Researcher: The target is a bacterial phosphoesterase: MLQQAQREKRRPFRKQPSFLNQNKEGVVRKRVLIGVISDTHDNRDKSRKAVEIFNQKGVDLVLHAGDFISPFNCKDFSPLKAKFIGVFGNNDGDQIALKEKFAPIGKIFSEAHRFEYLGKRFILMHQPILVEPLARSREFDVIVYGHTHSVDLRRIEGTLLLNPGECGGWLHGRSTVAVLNLETMEVEILDI

The starting minibinder is: QSIYAFLSRKERMKLLRKDLEEEYKKHRKELKELYESLKKQYANASKEDKKKYKELMEMVEQQFKSLVSARKTYKIVMKYHF

Modelled complex:
């Protein structure tokens, strides 16, 4: 099954970007980093810091697990160089405006969103409703969620369950994001 | 290691649908029980506390809607594998 997110085409013998051809002097892994952020809750400073970090690390794709809250949050993401996929949280009231403001940056989906990225199968959601059967099913490599404002990093039946924590920091005084390395499947939790 | 590891993909999807239904029914039951409990507390509440319990009941109603929506979404997401 194909998701809206597309697998990258690989054409090592044509005019492909050099990063797809790898370094010819030896085995060079293409480092693919996924930025993961959630529950920004209109924290302008922390959202901007997260974008700076994702850009500095050369993140290829950012996943936002919901609760932006206002369309104003889009301004803090406008410098993002990575691709962007989001879902709405239960507190995202003006979804039409959010979709419109984020359109130059990426898409925000209204429900749990399944996609594939470079051979890895993702489902992105806000509330972790009914997630354990999904994790046990082996249909997904990564389940990303938010809502709880708590970092979660678990592996169930080979499936990574990832909550990056709250970016906003309003509830616990700790602001975090995550960076997932798709080659190693390791996650770094970053305090920001 | 779960039983899923030993099944074909078609068999795993069958089991996933069963597991999703079981978890849905469990959560639905828990929300129903919570709602009924809050309804009793609302009925017995002082005038000052009635607004609080009404808001909590509305939050549970939102969780019902979220649960139904999640079940519907996952069935759609899984449909193309059967």
């Amino acid at each position: 099954m194909l998701q809206q997110a597309q697998r990258e085409k690989r054409r090592p013998f044509r005019k492909q970007p050099s990063f797809l051809n790898q370094n010819k002097e030896g085995v060079v892994r293409k480092r693919v980093l996924i930025g993961v952020i959630s529950d920004t809750h209109d924290n302008r400073d922390k959202s901007r810091k997260a974008v700076e970090i994702f850009n500095q690390k050369g993140v290829d794709l950012v996943l936002h697990a919901g609760d932006f809250i206002s369309p104003f949050n889009c301004k803090d993401f406008s410098p993002l160089k990575a691709k962007f996929i989001g879902v709405f949280g239960n507190n995202d009231g003006d979804q039409i405006a959010l979709k419109e403001k984020f359109a130059p940056i990426g898409k925000i989906f209204s429900e749990a969103h399944r996609f594939e990225y470079l051979g890895k199968r993702f489902i992105l959601m806000h509330q972790p409703i009914l997630v354990e059967p999904l994790a046990r099913s082996r249909e997904f490599d990564v389940i990303v969620y938010g809502h709880t404002h708590s970092v979660d990093l678990r592996r169930i039946e080979g499936t990574l369950l990832l909550n990056p924590g709250e970016c906003g920091g309003w509830l616990h005084g700790r602001s975090t994001v995550a960076v997932l390395n798709l080659e190693t499947m390791e996650v770094e939790i970053l305090d920001i | 290691q779960s039983i899923y590891a030993f099944l074909s993909r078609k068999e795993r999807m069958k089991l996933l649908r069963k597991d999703l239904e079981e978890e849905y029914k469990k959560h639905r039951k828990e929300l129903k029980e919570l709602y009924e409990s809050l309804k009793k507390q609302y009925a017995n509440a002082s005038k000052e506390d009635k607004k609080k319990y009404k808001e909590l009941m509305e939050m549970v109603e939102q969780q019902f809607k979220s649960l139904v929506s999640a079940r519907k979404t996952y069935k759609i997401v899984m449909k193309y594998h059967f």

Modeller: All structures and outcomes here come from computation, and none is measured by experiment.

Researcher: The binder's Y4, in the opening loop, rests against the target's R136 and S137. Does Y4D improve the fit at the interface?

Modeller: No, predicted binding is about the same. The aspartate makes no lasting contact with the target, which suggests that the tyrosine's contacts contribute little. The starting design remains the running best.

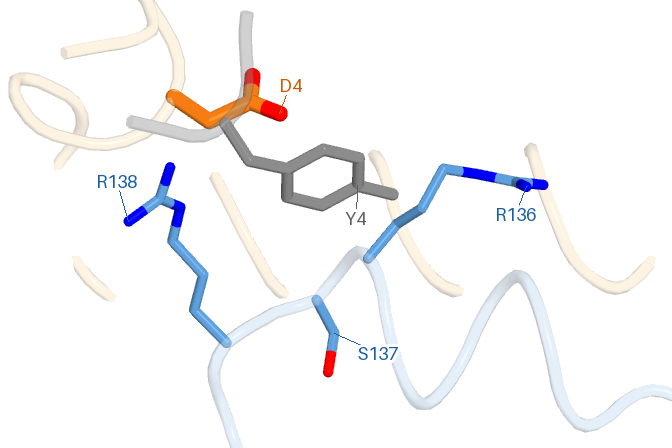
Y4D beside target R136, S137 and R138, with the old side chain in gray, the new one in orange and target residues in blue. In every panel, a dashed line is a polar contact in that particular model; the description keeps to bonds found in a majority of the models.

Researcher: D19, in the binder's first helix, touches target P133 and forms a salt bridge with target R136. Judge the D19A mutant: does binding drop?

Modeller: Yes, it is predicted to drop, so D19 stays. The mutant cannot be placed reliably on the target, leaving its contacts unknown. Alanine has no charge to pair with arginine, so losing the salt bridge is a plausible cause.

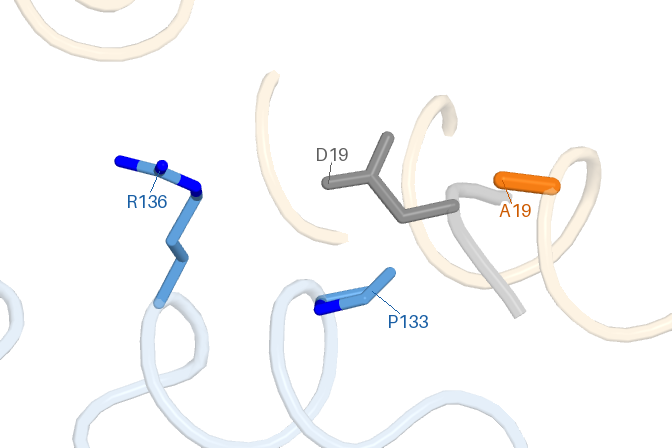
D19A with target P133 and R136.

Researcher: Will D19E, at that same position facing target P133 and R136, let the binder engage more strongly?

Modeller: No, less strongly in the prediction, and again the bound arrangement is uncertain. Glutamate keeps the negative charge but is one carbon longer. Taken with the alanine result, this suggests that the site needs the charge at aspartate's particular reach. D19 is retained.

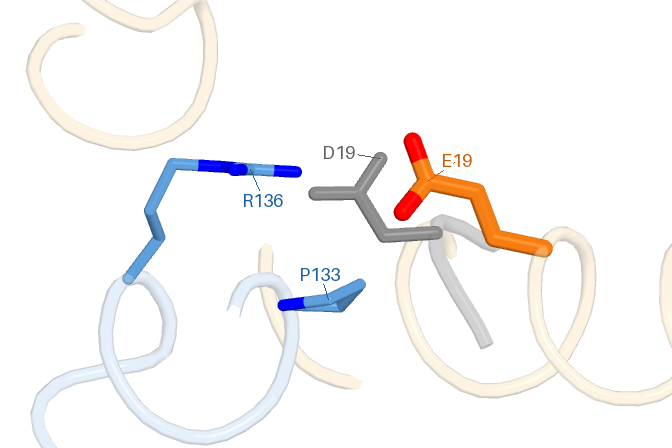
D19E with target P133 and R136.

Researcher: Y74, in the binder's second helix, lies against target M125, L130 and L134 and hydrogen bonds to the backbone of target I129. Does the Y74H mutant bind more tightly or more loosely than the running best?

Modeller: More loosely, as modelled, with no dependable picture of the complex. Histidine is smaller and more polar, so it probably cannot cover this hydrophobic patch while also reaching the backbone. The binder keeps Y74.

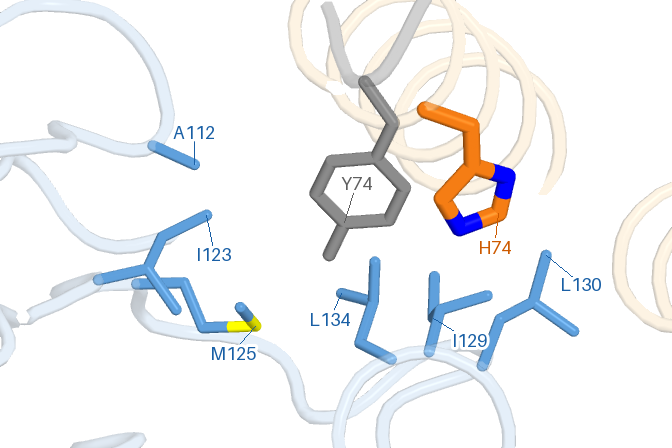
Y74H among target A112, I123, M125, I129, L130 and L134.

Researcher: On the same binder helix, S66 hydrogen bonds to target Q127. Does S66A improve complementarity?

Modeller: No, computed binding is essentially unchanged. Alanine gives up the hydrogen bond and only grazes target Q127 and I129, while binder Y24 loses contact with target L130. The bond may be worth little because water can satisfy both partners. The swap is not kept.

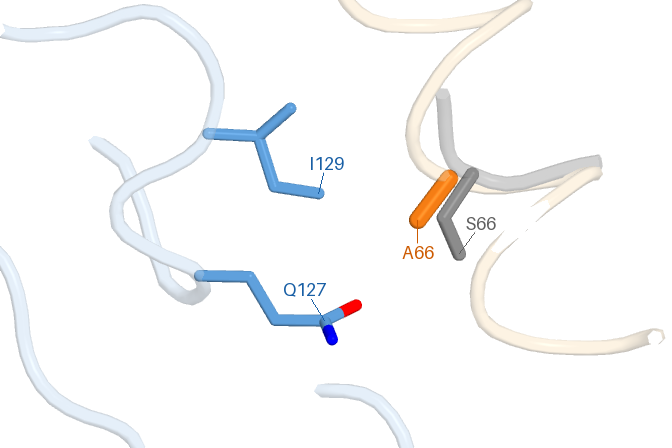
S66A near target Q127 and I129.

Researcher: Further along that helix, binder V77 touches target R114 and makes a backbone hydrogen bond to it. Does binding drop with V77I?

Modeller: No, predicted binding climbs, and this mutant becomes the running best. Isoleucine still meets target R114 and also reaches A112, although the hydrogen bond is no longer seen. Its extra carbon probably fills space over the target's strand that valine leaves open.

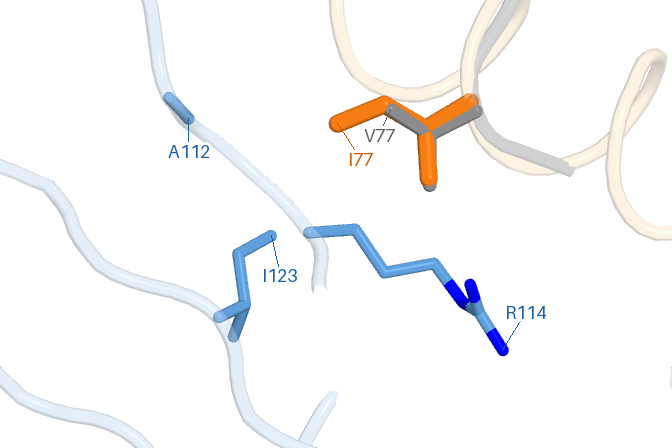
V77I against target A112, R114 and I123.

Researcher: With binder I77 now against target A112 and R114, will I77M give stronger engagement?

Modeller: Yes, stronger by prediction, and M77 is carried forward. Methionine keeps those neighbours and adds target H113 and I123, though binder Y74 loses contact with target M125. A longer, flexible, unbranched side chain seems to settle further across these strands.

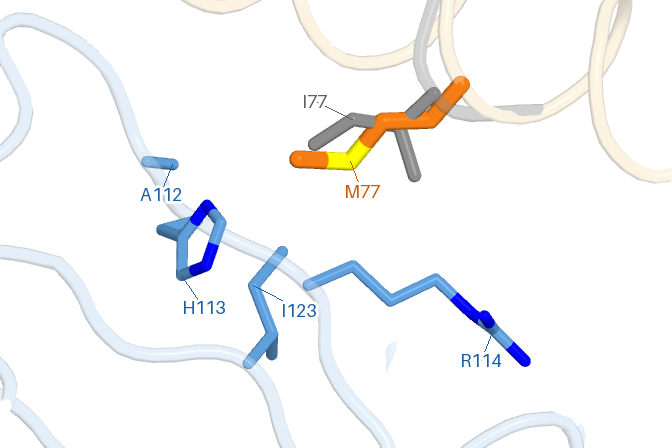
I77M against target A112, H113, R114 and I123.

Researcher: The next mutant combines L16E and Y74L. Binder L16, in the first helix, sits against target P133, L134 and S137. Binder Y74 now touches target I123, L130 and L134 and keeps its bond to the I129 backbone. Is binding tighter or looser?

Modeller: Far looser, the prediction says, and no trustworthy placement emerges. Glutamate would bring a charge onto a largely nonpolar part of the target's helix, and leucine lacks both the tyrosine's ring and its hydroxyl. Either could hurt, and their shares cannot be separated. Neither swap is kept.

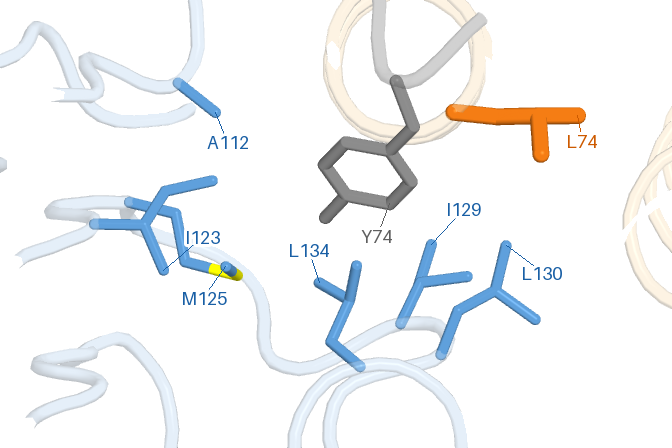
Y74L among target A112, I123, M125, I129, L130 and L134.

Researcher: Binder H27 in the first helix and R71 in the second each just brush target L130. Do H27Q and R71Y together improve the fit?

Modeller: Yes, modelled binding improves, and both swaps join the running best. Q27 remains marginal, but Y71 rests against target L130, and binder L20 gains contact with target L134. An aromatic ring covering a leucine is the likelier explanation, although the glutamine may contribute too.

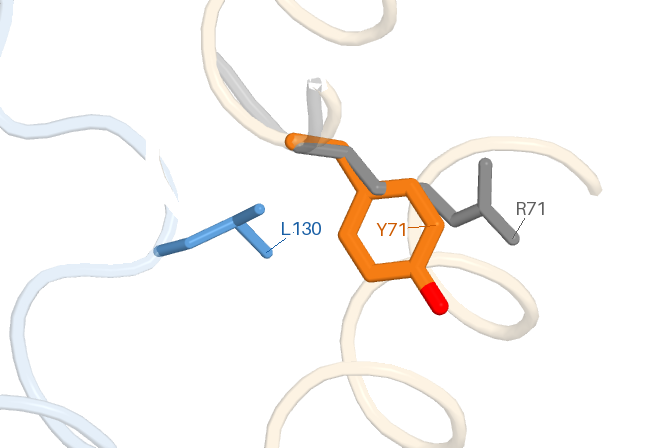
R71Y beside target L130.

Researcher: Binder Y71 now covers target L130, while binder H81, at the end of the second helix, only skims target R114. Judge Y71K with H81L: does binding drop?

Modeller: Yes, it drops in the prediction, so the running best stands. L81 makes fuller contact with target R114, but K71 hardly reaches target L130. Binder M77 also loses target A112 and H113, and binder F82 loses target E139. The cost could come from removing the ring, from disturbing the end of the helix, or from both.

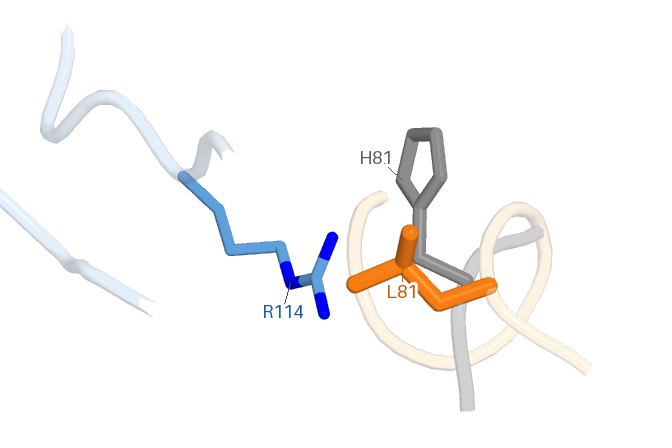
H81L beside target R114.

Researcher: M13, in the binder's first helix, leans on target E139. Will M13L let the binder engage more strongly?

Modeller: No, it is expected to engage about as strongly. Leucine touches the same glutamate. Elsewhere, binder D19 gains contact with target P133 and binder M77 loses target H113. Either nonpolar side chain appears adequate here, and M13 stays.

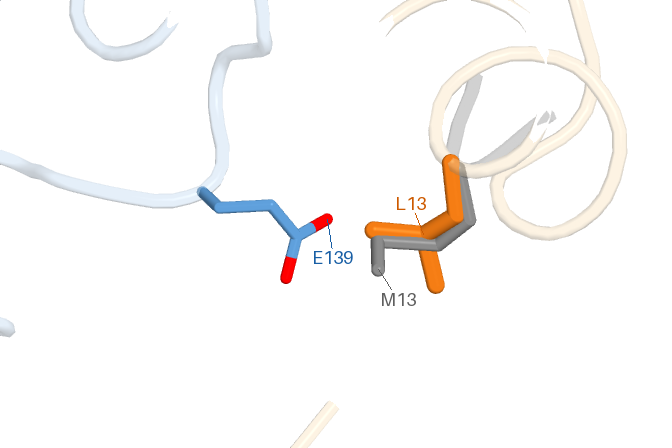
M13L beside target E139.

Researcher: Next door, binder R12 hydrogen bonds to the backbone of target S137, touches R138 and forms a salt bridge with E139. In the second helix, binder Q63 hydrogen bonds to target Q127. Does R12Y with Q63I bind more tightly or more loosely?

Modeller: Much more loosely, as computed, and the binder shifts on the target. Y12 keeps the backbone bond but loses target R138 and E139, while I63 touches target Q127 without a hydrogen bond. Binder S2, Y4 and R9 lose packing against target E157, S137 and E139, respectively. Binder D19 and Q27 gain contact with target P133 and L130, but binder E23 comes close to the like charge of target E132.

The original polar pairings may hold the binder in register, though neither swap can be blamed alone. Both are discarded.

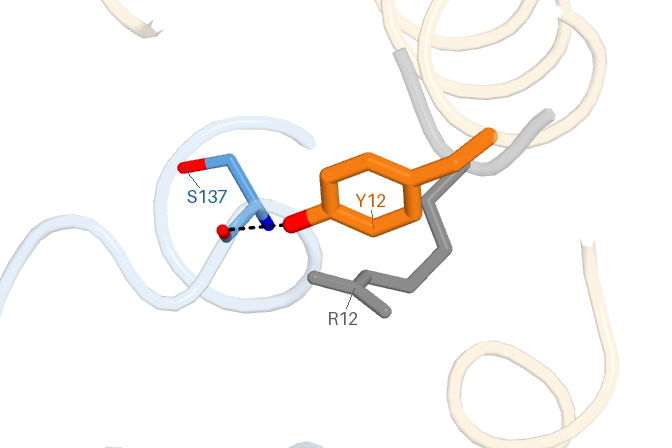
R12Y near target S137, with the old binder laid onto the new pose.

Researcher: Binder M78, in the second helix, has no consistent target contact in the running best. Does M78F improve complementarity?

Modeller: No, predicted binding stays about level, and M78 remains. Phenylalanine reaches target L134, E139 and F140, binder Y74 gains target A112, and binder M77 gains a backbone hydrogen bond to target R114. However, binder R9, L20 and Y74 lose packing against target E139, L134 and I123, respectively. The ring seems to trade existing contacts for new ones.

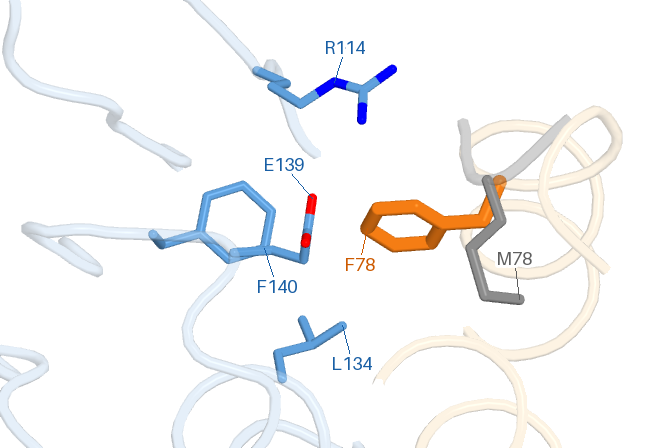
M78F with target R114, L134, E139 and F140.

Researcher: Binder E23, in the first helix, lies against target L130 and P133, and binder Y71 also meets L130. Does binding drop with E23D and Y71R?

Modeller: Yes, it is predicted to drop steeply, and neither swap is kept. D23 retains the same neighbours and binder D19 gains target P133, but R71 scarcely meets target L130. This fits the idea that a ring covers that leucine better than a charged chain does. Still, the shorter acid may carry a cost that the contacts do not reveal.

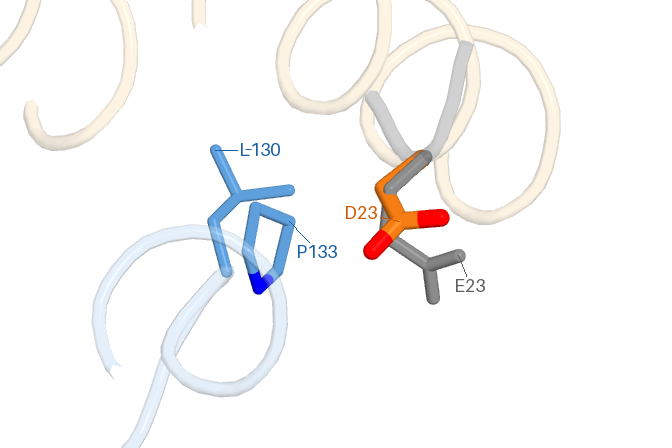
E23D beside target L130 and P133.

Researcher: Binder M77 spans target A112, H113, R114 and I123, while binder H81 is in only faint contact with R114. Will M77V with H81L give stronger engagement?

Modeller: No, far weaker in the prediction, so the running best is unchanged. V77 merely grazes target R114 and F140. L81 touches target E139, and binder F82 loses both E139 and F140. Valine undoes the earlier gains at position 77, which probably explains part of the loss. H81L may add to it, since F82 loses contact in both mutants carrying that swap.

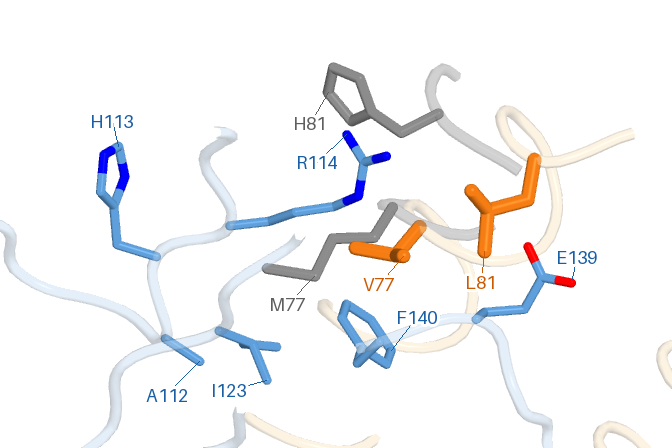
M77V and H81L with target A112, H113, R114, I123, E139 and F140.

Researcher: Which design is best overall?

Modeller: The one carrying H27Q, R71Y and V77M, the last reached by way of isoleucine. It is predicted to bind far better than the start, and its interface is modelled with confidence.

Its sequence is: QSIYAFLSRKERMKLLRKDLEEEYKKQRKELKELYESLKKQYANASKEDKKKYKELMEMVEQQFKSLVSAYKTYKIMMKYHF

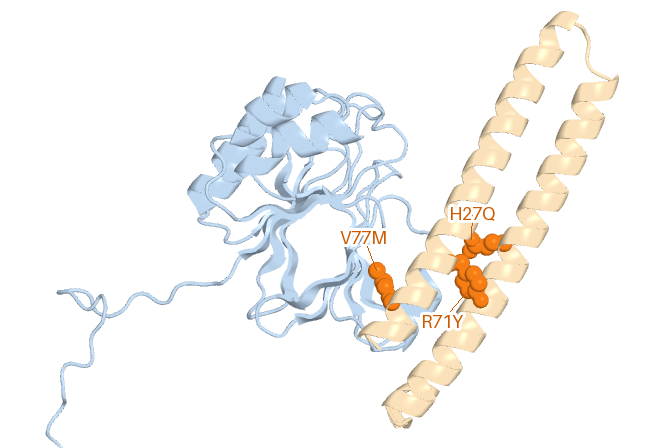
The final complex, with the target in pale blue, the binder in pale orange and the side chains changed by H27Q, R71Y and V77M as orange spheres.

Researcher: What does this target want from a binder?

Modeller: The predictions favor nonpolar cover over target I123, L130, P133 and L134. The clearest evidence is at binder position 77, where methionine beats isoleucine and isoleucine beats valine, and at 74, where tyrosine offers both a large ring and a bond to the target's backbone. They also appear to favor leucine at 16 and tyrosine at 71, though that rests on paired swaps.

Around this patch, they favor a short acid at binder position 19, near target R136. Paired swaps also support keeping binder R12 opposite target E139, along with binder E23, Q63 and H81. The swaps tried at binder positions 4, 13, 66 and 78 make little predicted difference, so adding contacts is not enough in itself.

The predictions argue against removing or lengthening the acid at binder position 19 and against smaller side chains at 74 or 77. More tentatively, they disfavor charges at 16 or 71, where the binder meets the target's leucines.